# Editing a nanobody against a Vibrio DUF1488 domain-containing protein

Target, from an unclassified Vibrio: MNQAILFADIQDWNDELNIVEFYAQNAGTLIECSISKQKLAAISGVREINSSNAVNIFLQYRFDIEEIAEDMIEDEQFNHLDQIQIR

Starting nanobody, numbered sequentially along the chain: EVQLVESGGGLVQPGGSLRLSCAASDYLFGLTVMGWYRQAPGKGREFVAAIIPSGSTIYADSVKGRFTISRDNSKNTVYLQMNSLRAEDTAVYYCAATLFTRPSGSYWGQGTQVTVSS

A model of the two together, with the target as the first chain:
């Protein structure tokens, strides 16, 4: 049985919430994940994150961001909606 | 108030097909991750398929290539086309919707029974 956390190749900018949305599957469950504009800026060193560049910046740091999400999933750091929010 | 209504379940022979429908309220449609979960007797609820607001789709490995999720915005309806059905697909199928913006959690339908039996 595969216990790996698998990330979908889908990243969407949410302009209302200023987050990049992404998705993981683990143990028969779809997990909704997000990273805030502020945290993405901190990781990347880019100060001006918006709809035109957010997904591209996410992809440049995809390994690092997904590793953070994996650690949060493993540590059961879900919010009350069973989502992983990297802030 | 948010409502999700499933239909299309029933009894079908192995190898057969069924199409499930989930009608959603207008204000949820297009803003949510919509999907299907299933629960077989004595087991936990498991993810089947999802369609996100952009139209991209995600499938559990157990159903890839056999099931297709789709959306009809004009009818506020999400569909699950289930082909090549097997006995292990027998379950109650639930439609679900979630919003990143909503503090009240996921929205679930009442479920529709799918039985695959000779």
């Amino acid at each position: 049985m595969n216990q790996a956390i698998l990330f979908a190749d889908i990243q969407d900018w949410n302009d209302e919430l200023n987050i990049v949305e992404f998705y993981a599957q683990n143990a028969g469950t779809l997990i909704e994940c997000s990273i805030s504009k502020q945290k993405l800026a901190a990781i990347s060193g880019v100060r001006e994150i918006n709809s035109s560049n957010a997904v591209n910046i996410f992809l440049q740091y995809r390994f690092d961001i997904e590793e953070i999400a994996e650690d949060m999933i493993e540590d059961e750091q879900f919010n009350h909606l069973d989502q992983i929010q990297i802030r | 108030e948010v409502q999700l209504v499933e239909s299309g379940g029933g009894l079908v022979q192995p190898g057969g097909s069924l199409r499930l429908s989930c009608a959603a309220s207008d204000y949820l449609f297009g803003l949510t991750v919509m999907g299907w979960y299933r629960q077989a007797p004595g087991k936990g609820r498991e993810f089947v398929a999802a369609i996100i607001p952009s139209g991209s789709t995600i499938y559990a490995d157990s159903v890839k290539g056999r099931f297709t999720i789709s959306r009809d915005n004009s009818k506020n309806t999400v569909y699950l086309q289930m082909n090549s059905l097997r006995a292990e697909d027998t379950a109650v199928y639930y439609c679900a919707a979630t919003l990143f913006t909503r503090p009240s959690g996921s929205y679930w339908g009442q479920g529709t029974q799918v039985t695959v039996s000779s």

All structures here are computed rather than measured, so every effect on binding is a prediction.

## CDR2 and its flanks

Q: With the starting nanobody as the baseline, what does I58E/Y59T in CDR2 do?

A: It is predicted to diminish binding sharply. Binder I58 normally lies against target A8, I10, Y23 and L30, while Y59 hydrogen-bonds to target Q25 through its backbone. The variant has no reliable pose. A charge on that hydrophobic patch is a plausible cause.

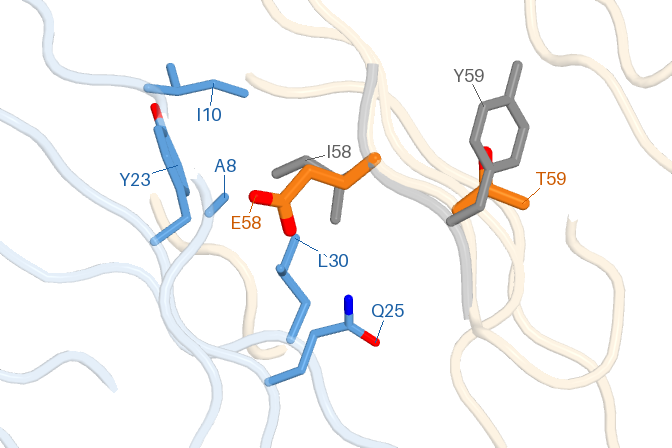
I58E/Y59T laid onto the earlier pose near target A8, I10, Y23, Q25 and L30, with old side chains gray, new ones orange and target residues blue. Only one of the repeated predictions is pictured each time, with dashes for its possible hydrogen bonds; the text counts only contacts that most of the models share.

Q: What about Y59L/L99I, in CDR2 and CDR3?

A: Predicted binding is essentially unchanged, and the baseline stays. Binder L59 keeps the bond to target Q25, as a backbone interaction needs no particular side chain. Binder position 99 only grazes target Q83 with either residue.

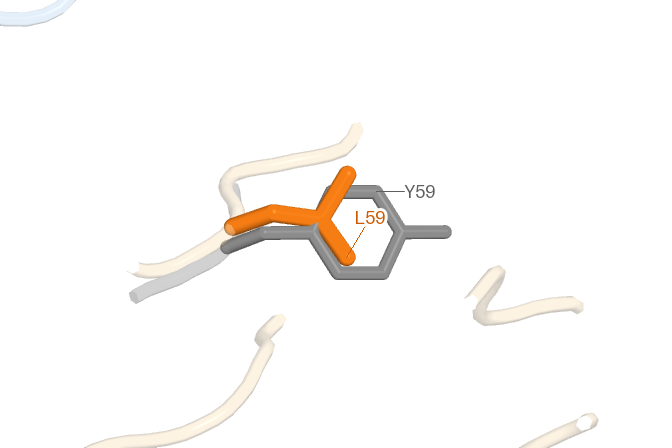
Y59L, with no target residue near enough to draw.

Q: How does I52H/T98K, spanning the same loops, fare?

A: This pair is predicted to diminish binding greatly, and no dependable pose emerges. In the baseline, binder I52 rests on target I10 and Y23, and T98 hydrogen-bonds to target E32. Histidine may fit poorly there, or lysine may be too long despite its complementary charge.

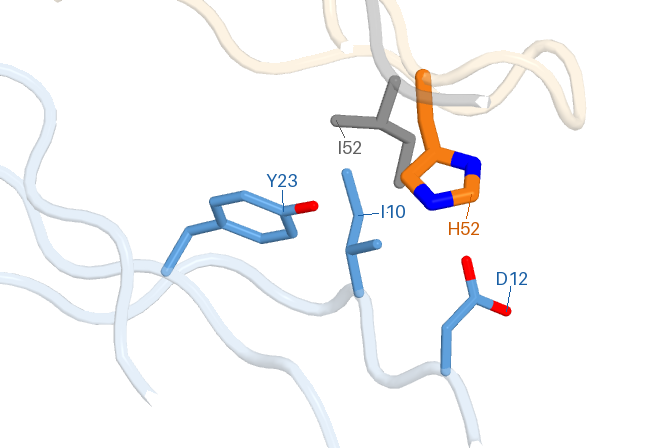
I52H beside target I10, D12 and Y23.

Q: What follows from I58A in CDR2 with G105F in CDR3?

A: The variant is predicted to diminish binding severely and cannot be placed with confidence. Alanine removes most of the side chain covering target A8, I10, Y23 and L30, which probably leaves a gap. Phenylalanine also adds bulk where binder G105 just brushed target L81.

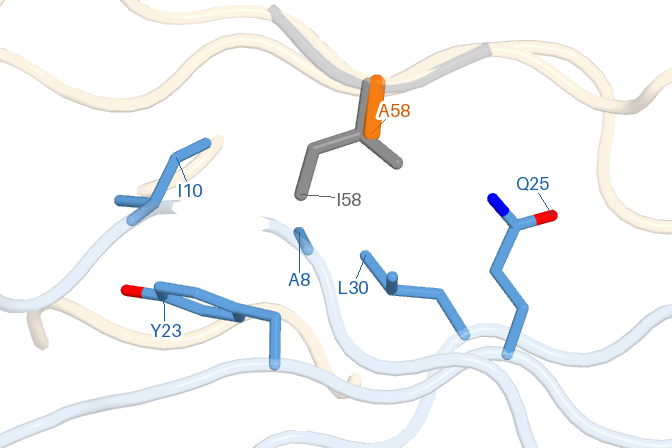
I58A laid onto the earlier pose near target A8, I10, Y23, Q25 and L30.

Q: What does S56T/Y59N, both in CDR2, do?

A: It is predicted to diminish binding, leaving the pose uncertain. Baseline S56 sits against target I10, and threonine's extra methyl may crowd that spot. Since binder position 59 has already accepted leucine, S56T is the likelier cause, though it is not isolated.

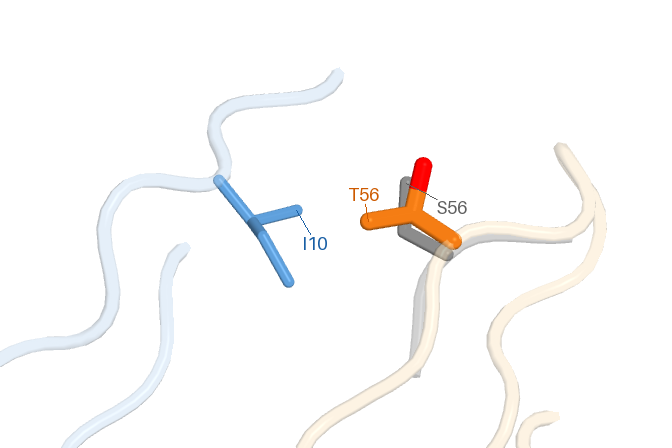
S56T next to target I10.

Q: And S54F in CDR2 with P103L in CDR3?

A: Together they are predicted to diminish binding, with no trustworthy pose. Binder S54 only skims target D12, and P103 skims target H80 and L81. Such faint contacts explain little, although phenylalanine is a poor partner for an aspartate.

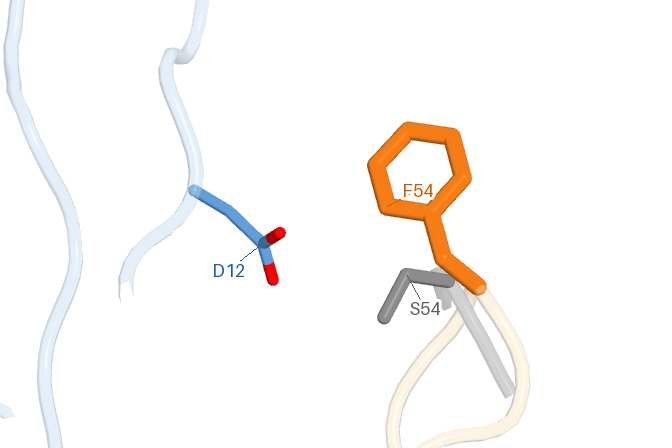
S54F near target D12.

Q: How about I52L/G105T, again in CDR2 and CDR3?

A: This variant is predicted to diminish binding and finds no settled pose. Leucine branches farther from the backbone than isoleucine, which may spoil the fit on target I10 and Y23. Alternatively, the binder may need glycine's flexibility at 105, near target L81.

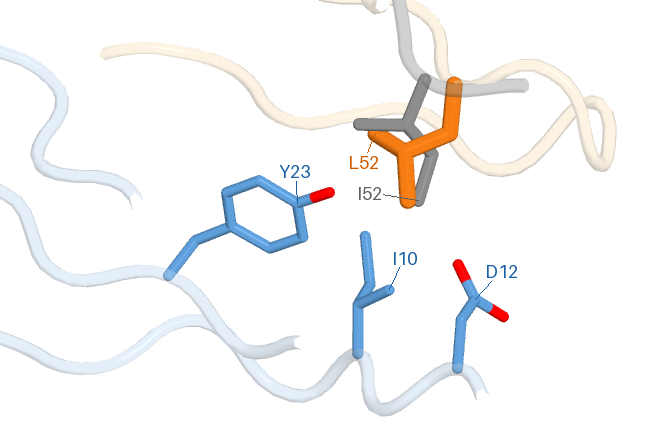
I52L beside target I10, D12 and Y23.

## CDR3 and the neighbouring loops

Q: What happens with T98Y/T101D in CDR3?

A: Predicted binding holds level, so the baseline stands. Binder Y98 leans on target E32 instead of hydrogen-bonding to it, and D101 largely loses threonine's contact with target L17. Binder F100 trades packing against target Q83 for a backbone hydrogen bond to it. These changes may offset one another.

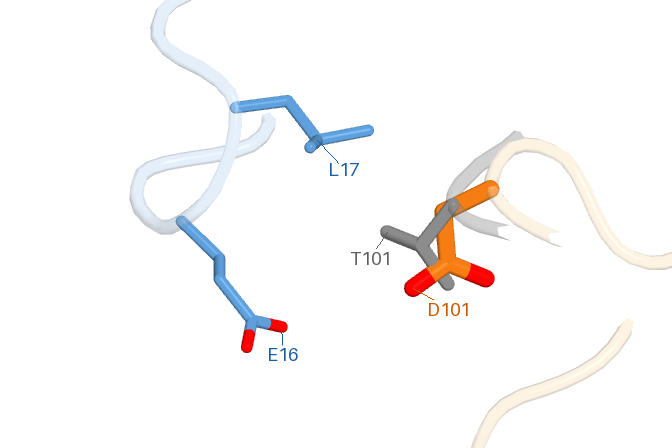
T101D near target E16 and L17.

Q: What is the effect of S56T/I58L in CDR2?

A: The pair is predicted to diminish binding steeply, and no firm pose remains. Leucine keeps the hydrophobic character of binder I58, so the patch of target A8, I10, Y23 and L30 may demand isoleucine's shape. However, S56T beside target I10 is already suspect and could contribute.

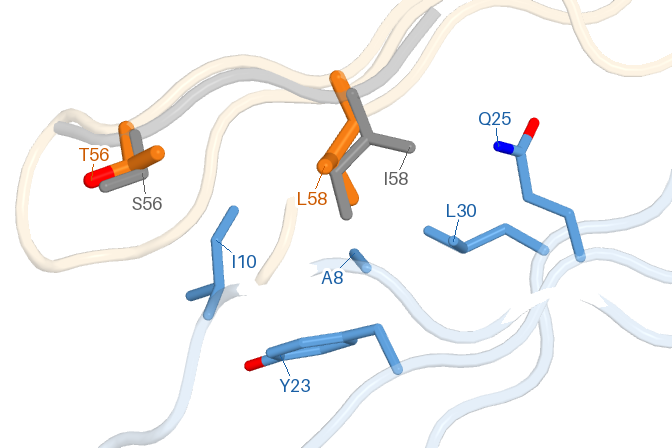
I58L/S56T among target A8, I10, Y23, Q25 and L30.

Q: What about V33A in CDR1 with T101S in CDR3?

A: Shortening both side chains is predicted to diminish binding, and the pose becomes unreliable. Binder V33 contacts target Y23 and E32, while T101 meets target L17. Less packing at either site could account for the loss.

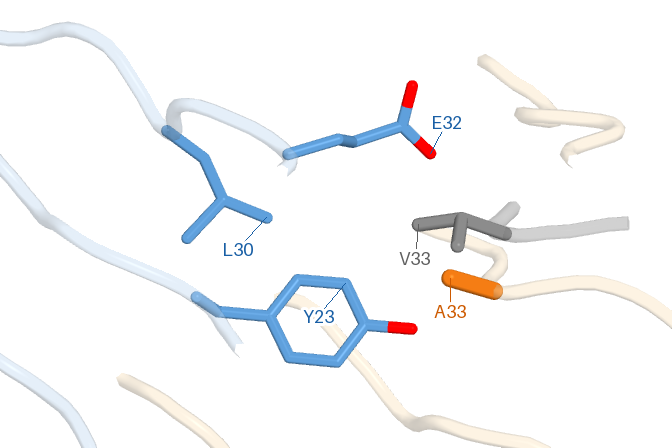
V33A near target Y23, L30 and E32.

## The centre of CDR2

Q: How does S56G/Y59N compare with the baseline?

A: Binding is predicted to stay about the same, and neither edit is kept. Binder G56 retains only a glancing contact with target I10, and N59 preserves the backbone bond to target Q25. Asparagine is tolerated here, which further implicates threonine in the S56T/Y59N result.

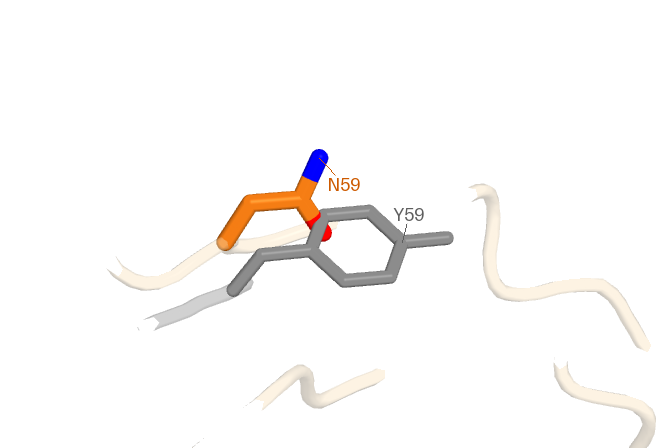
Y59N, with no target residue close enough to show.

Q: What does I52T/S56G do?

A: It is predicted to boost binding and becomes the baseline. Binder T52 still rests on target I10 and Y23, G56 mostly withdraws from I10, and F100 stops packing against target Q83. The contacts do not explain the gain. S56G was neutral alongside Y59N, so threonine, smaller than isoleucine but similarly branched, may be responsible, alone or with the glycine.

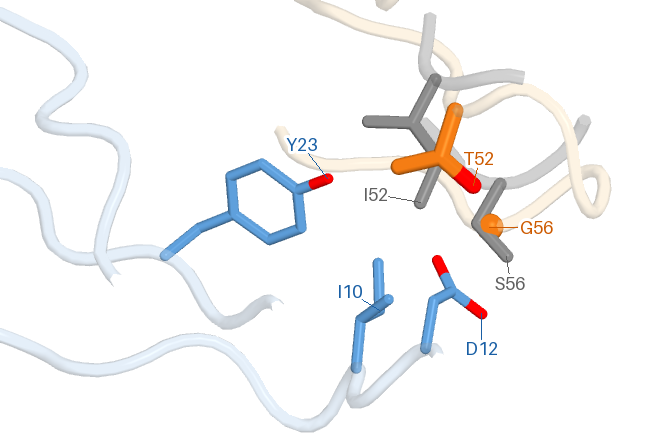
I52T/S56G beside target I10, D12 and Y23.

Q: What comes of V33L in CDR1 with P53R in CDR2?

A: The variant is predicted to boost binding, and both edits carry forward. Binder V33 touches only target Y23 in the baseline, whereas L33 also reaches target E32. Binder P53 has no stable contact, but R53 forms a salt bridge with target E21 and a hydrogen bond to the backbone of target W13. Fuller packing and charge pairing could both help.

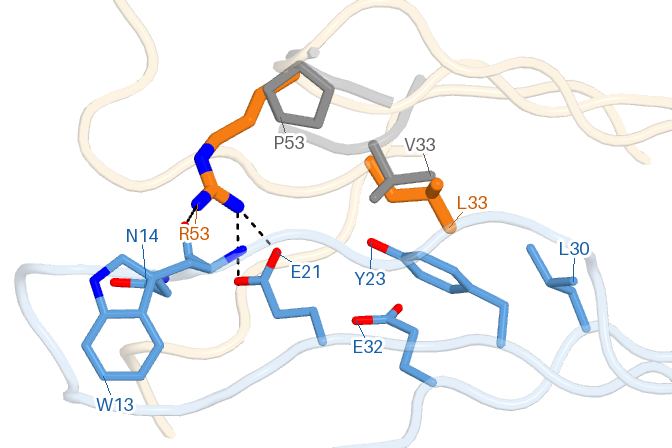
V33L/P53R with target W13, N14, E21, Y23, L30 and E32.

Q: And S54K in CDR2 with P103T in CDR3?

A: These edits are predicted to boost binding and join the baseline. Binder S54, by now hydrogen-bonded to target D12, gives way to a lysine that lies against D12 and bonds to the backbone of target W13. Binder T103 loses proline's faint contacts with target H80 and L81, and T101 stops packing on target L17. A positive charge probably suits this acidic edge, though neither edit is tested alone.

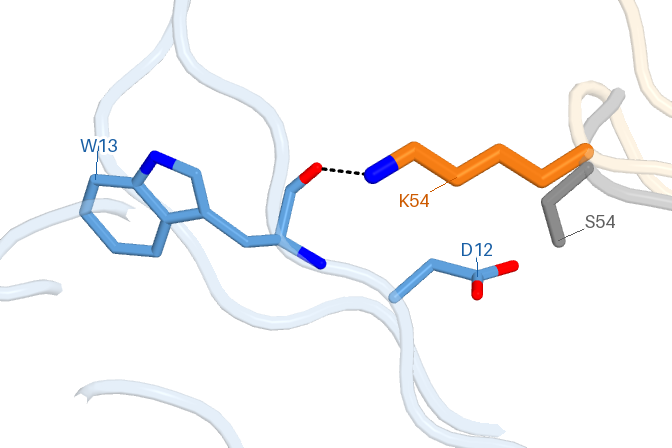
S54K beside target D12 and W13.

## CDR1 and the base of CDR3

Q: How does L33G in CDR1 with S104E in CDR3 fare?

A: It is predicted to diminish binding. Glycine gives up leucine's packing on target Y23 and E32, and binder T98 loses its hydrogen bond to E32. Binder E104 grazes target L81 just as serine does. As with V33A, removing bulk at binder position 33 is a likely explanation.

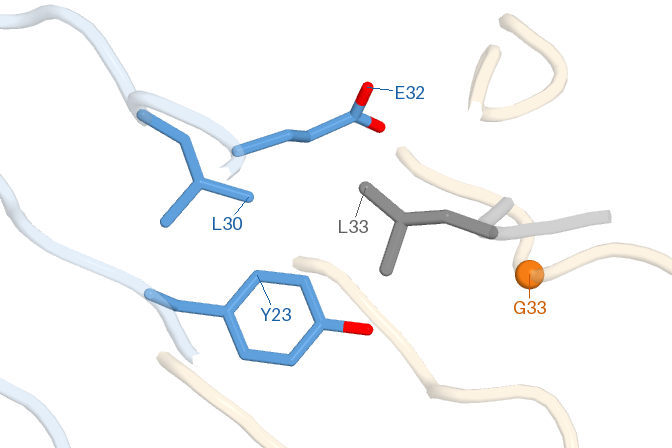
L33G near target Y23, L30 and E32.

Q: What about T57Y in CDR2 with T98Q in CDR3?

A: This combination is predicted to diminish binding. Binder Q98 keeps both the hydrogen bond and the packing with target E32, and position 57 still only brushes target I10. Elsewhere, binder R53 gains contact with target N14, while framework Y37 loses its hydrogen bond to the backbone of target L30. The larger side chains may shift the binder slightly.

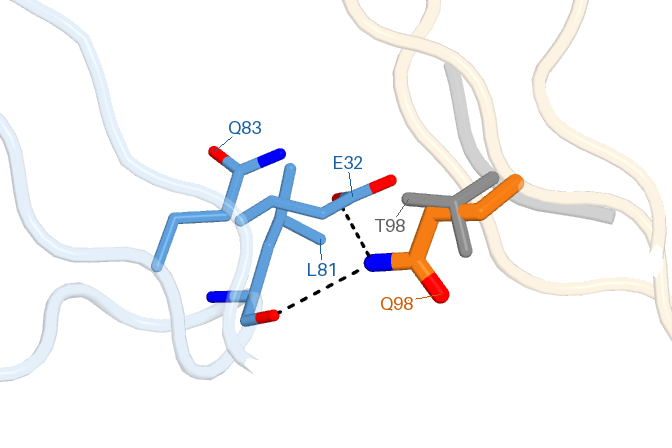
T98Q near target E32, L81 and Q83.

Q: What does F29S in CDR1 with T101S in CDR3 do?

A: Predicted binding hardly moves, and the baseline is retained. Binder position 29 has no lasting target contact with either residue. S101 drops threonine's slight contacts with target E16 and L17, while binder L33 picks up target L30. This tolerance points toward V33A in the earlier V33A/T101S loss, although the baseline differs.

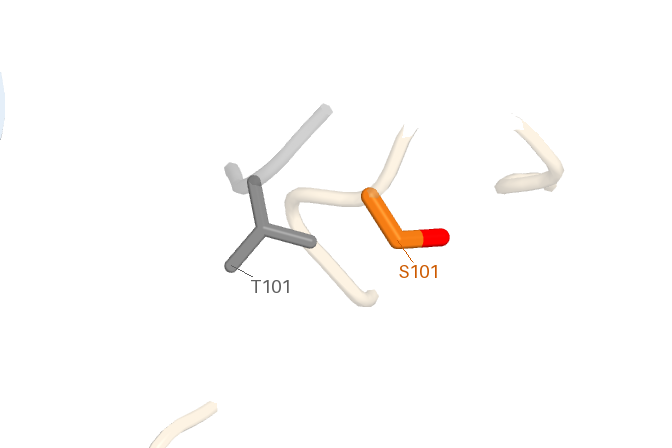
T101S, with the old binder laid onto the new pose and no target residue near enough to draw.

## The whole interface

The best design carries V33L/I52T/P53R/S54K/S56G/P103T. It is predicted to bind far better than the starting nanobody, with moderate confidence in the modelled interface.

Its sequence: EVQLVESGGGLVQPGGSLRLSCAASDYLFGLTLMGWYRQAPGKGREFVAAITRKGGTIYADSVKGRFTISRDNSKNTVYLQMNSLRAEDTAVYYCAATLFTRTSGSYWGQGTQVTVSS

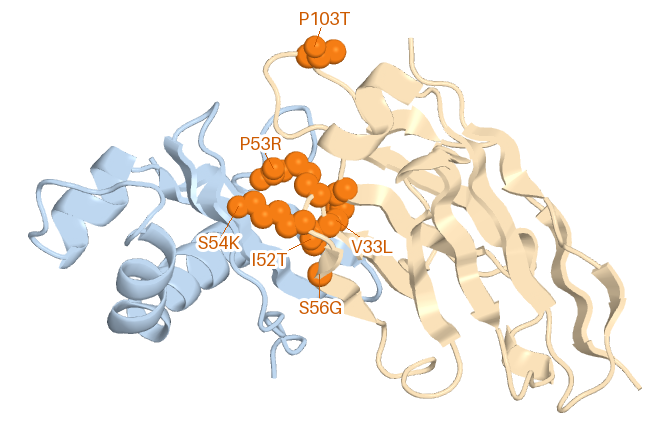
The final complex, with the target pale blue, the binder pale orange and side chains that differ from the start as orange spheres.

The predictions favor a hydrophobic centre with positive charge at its edge. On the binder, I58 covers target A8, I10, Y23 and L30, compact T52 meets I10 and Y23, and L33 and F100 both press on Y23 and E32. Binder R53 pairs with target E21, K54 lies against target D12, and T98 hydrogen-bonds to target E32. The framework contributes too: F47 contacts target Q25, G28, T29 and L30, and Y37 bonds to the backbone of L30. Binder position 59 uses its backbone and accepts several side chains.

With the caution that every edit was tested in a pair, the predictions argue against replacing binder I58, shrinking position 33, or placing histidine or leucine at 52, phenylalanine at 54 or threonine at 56.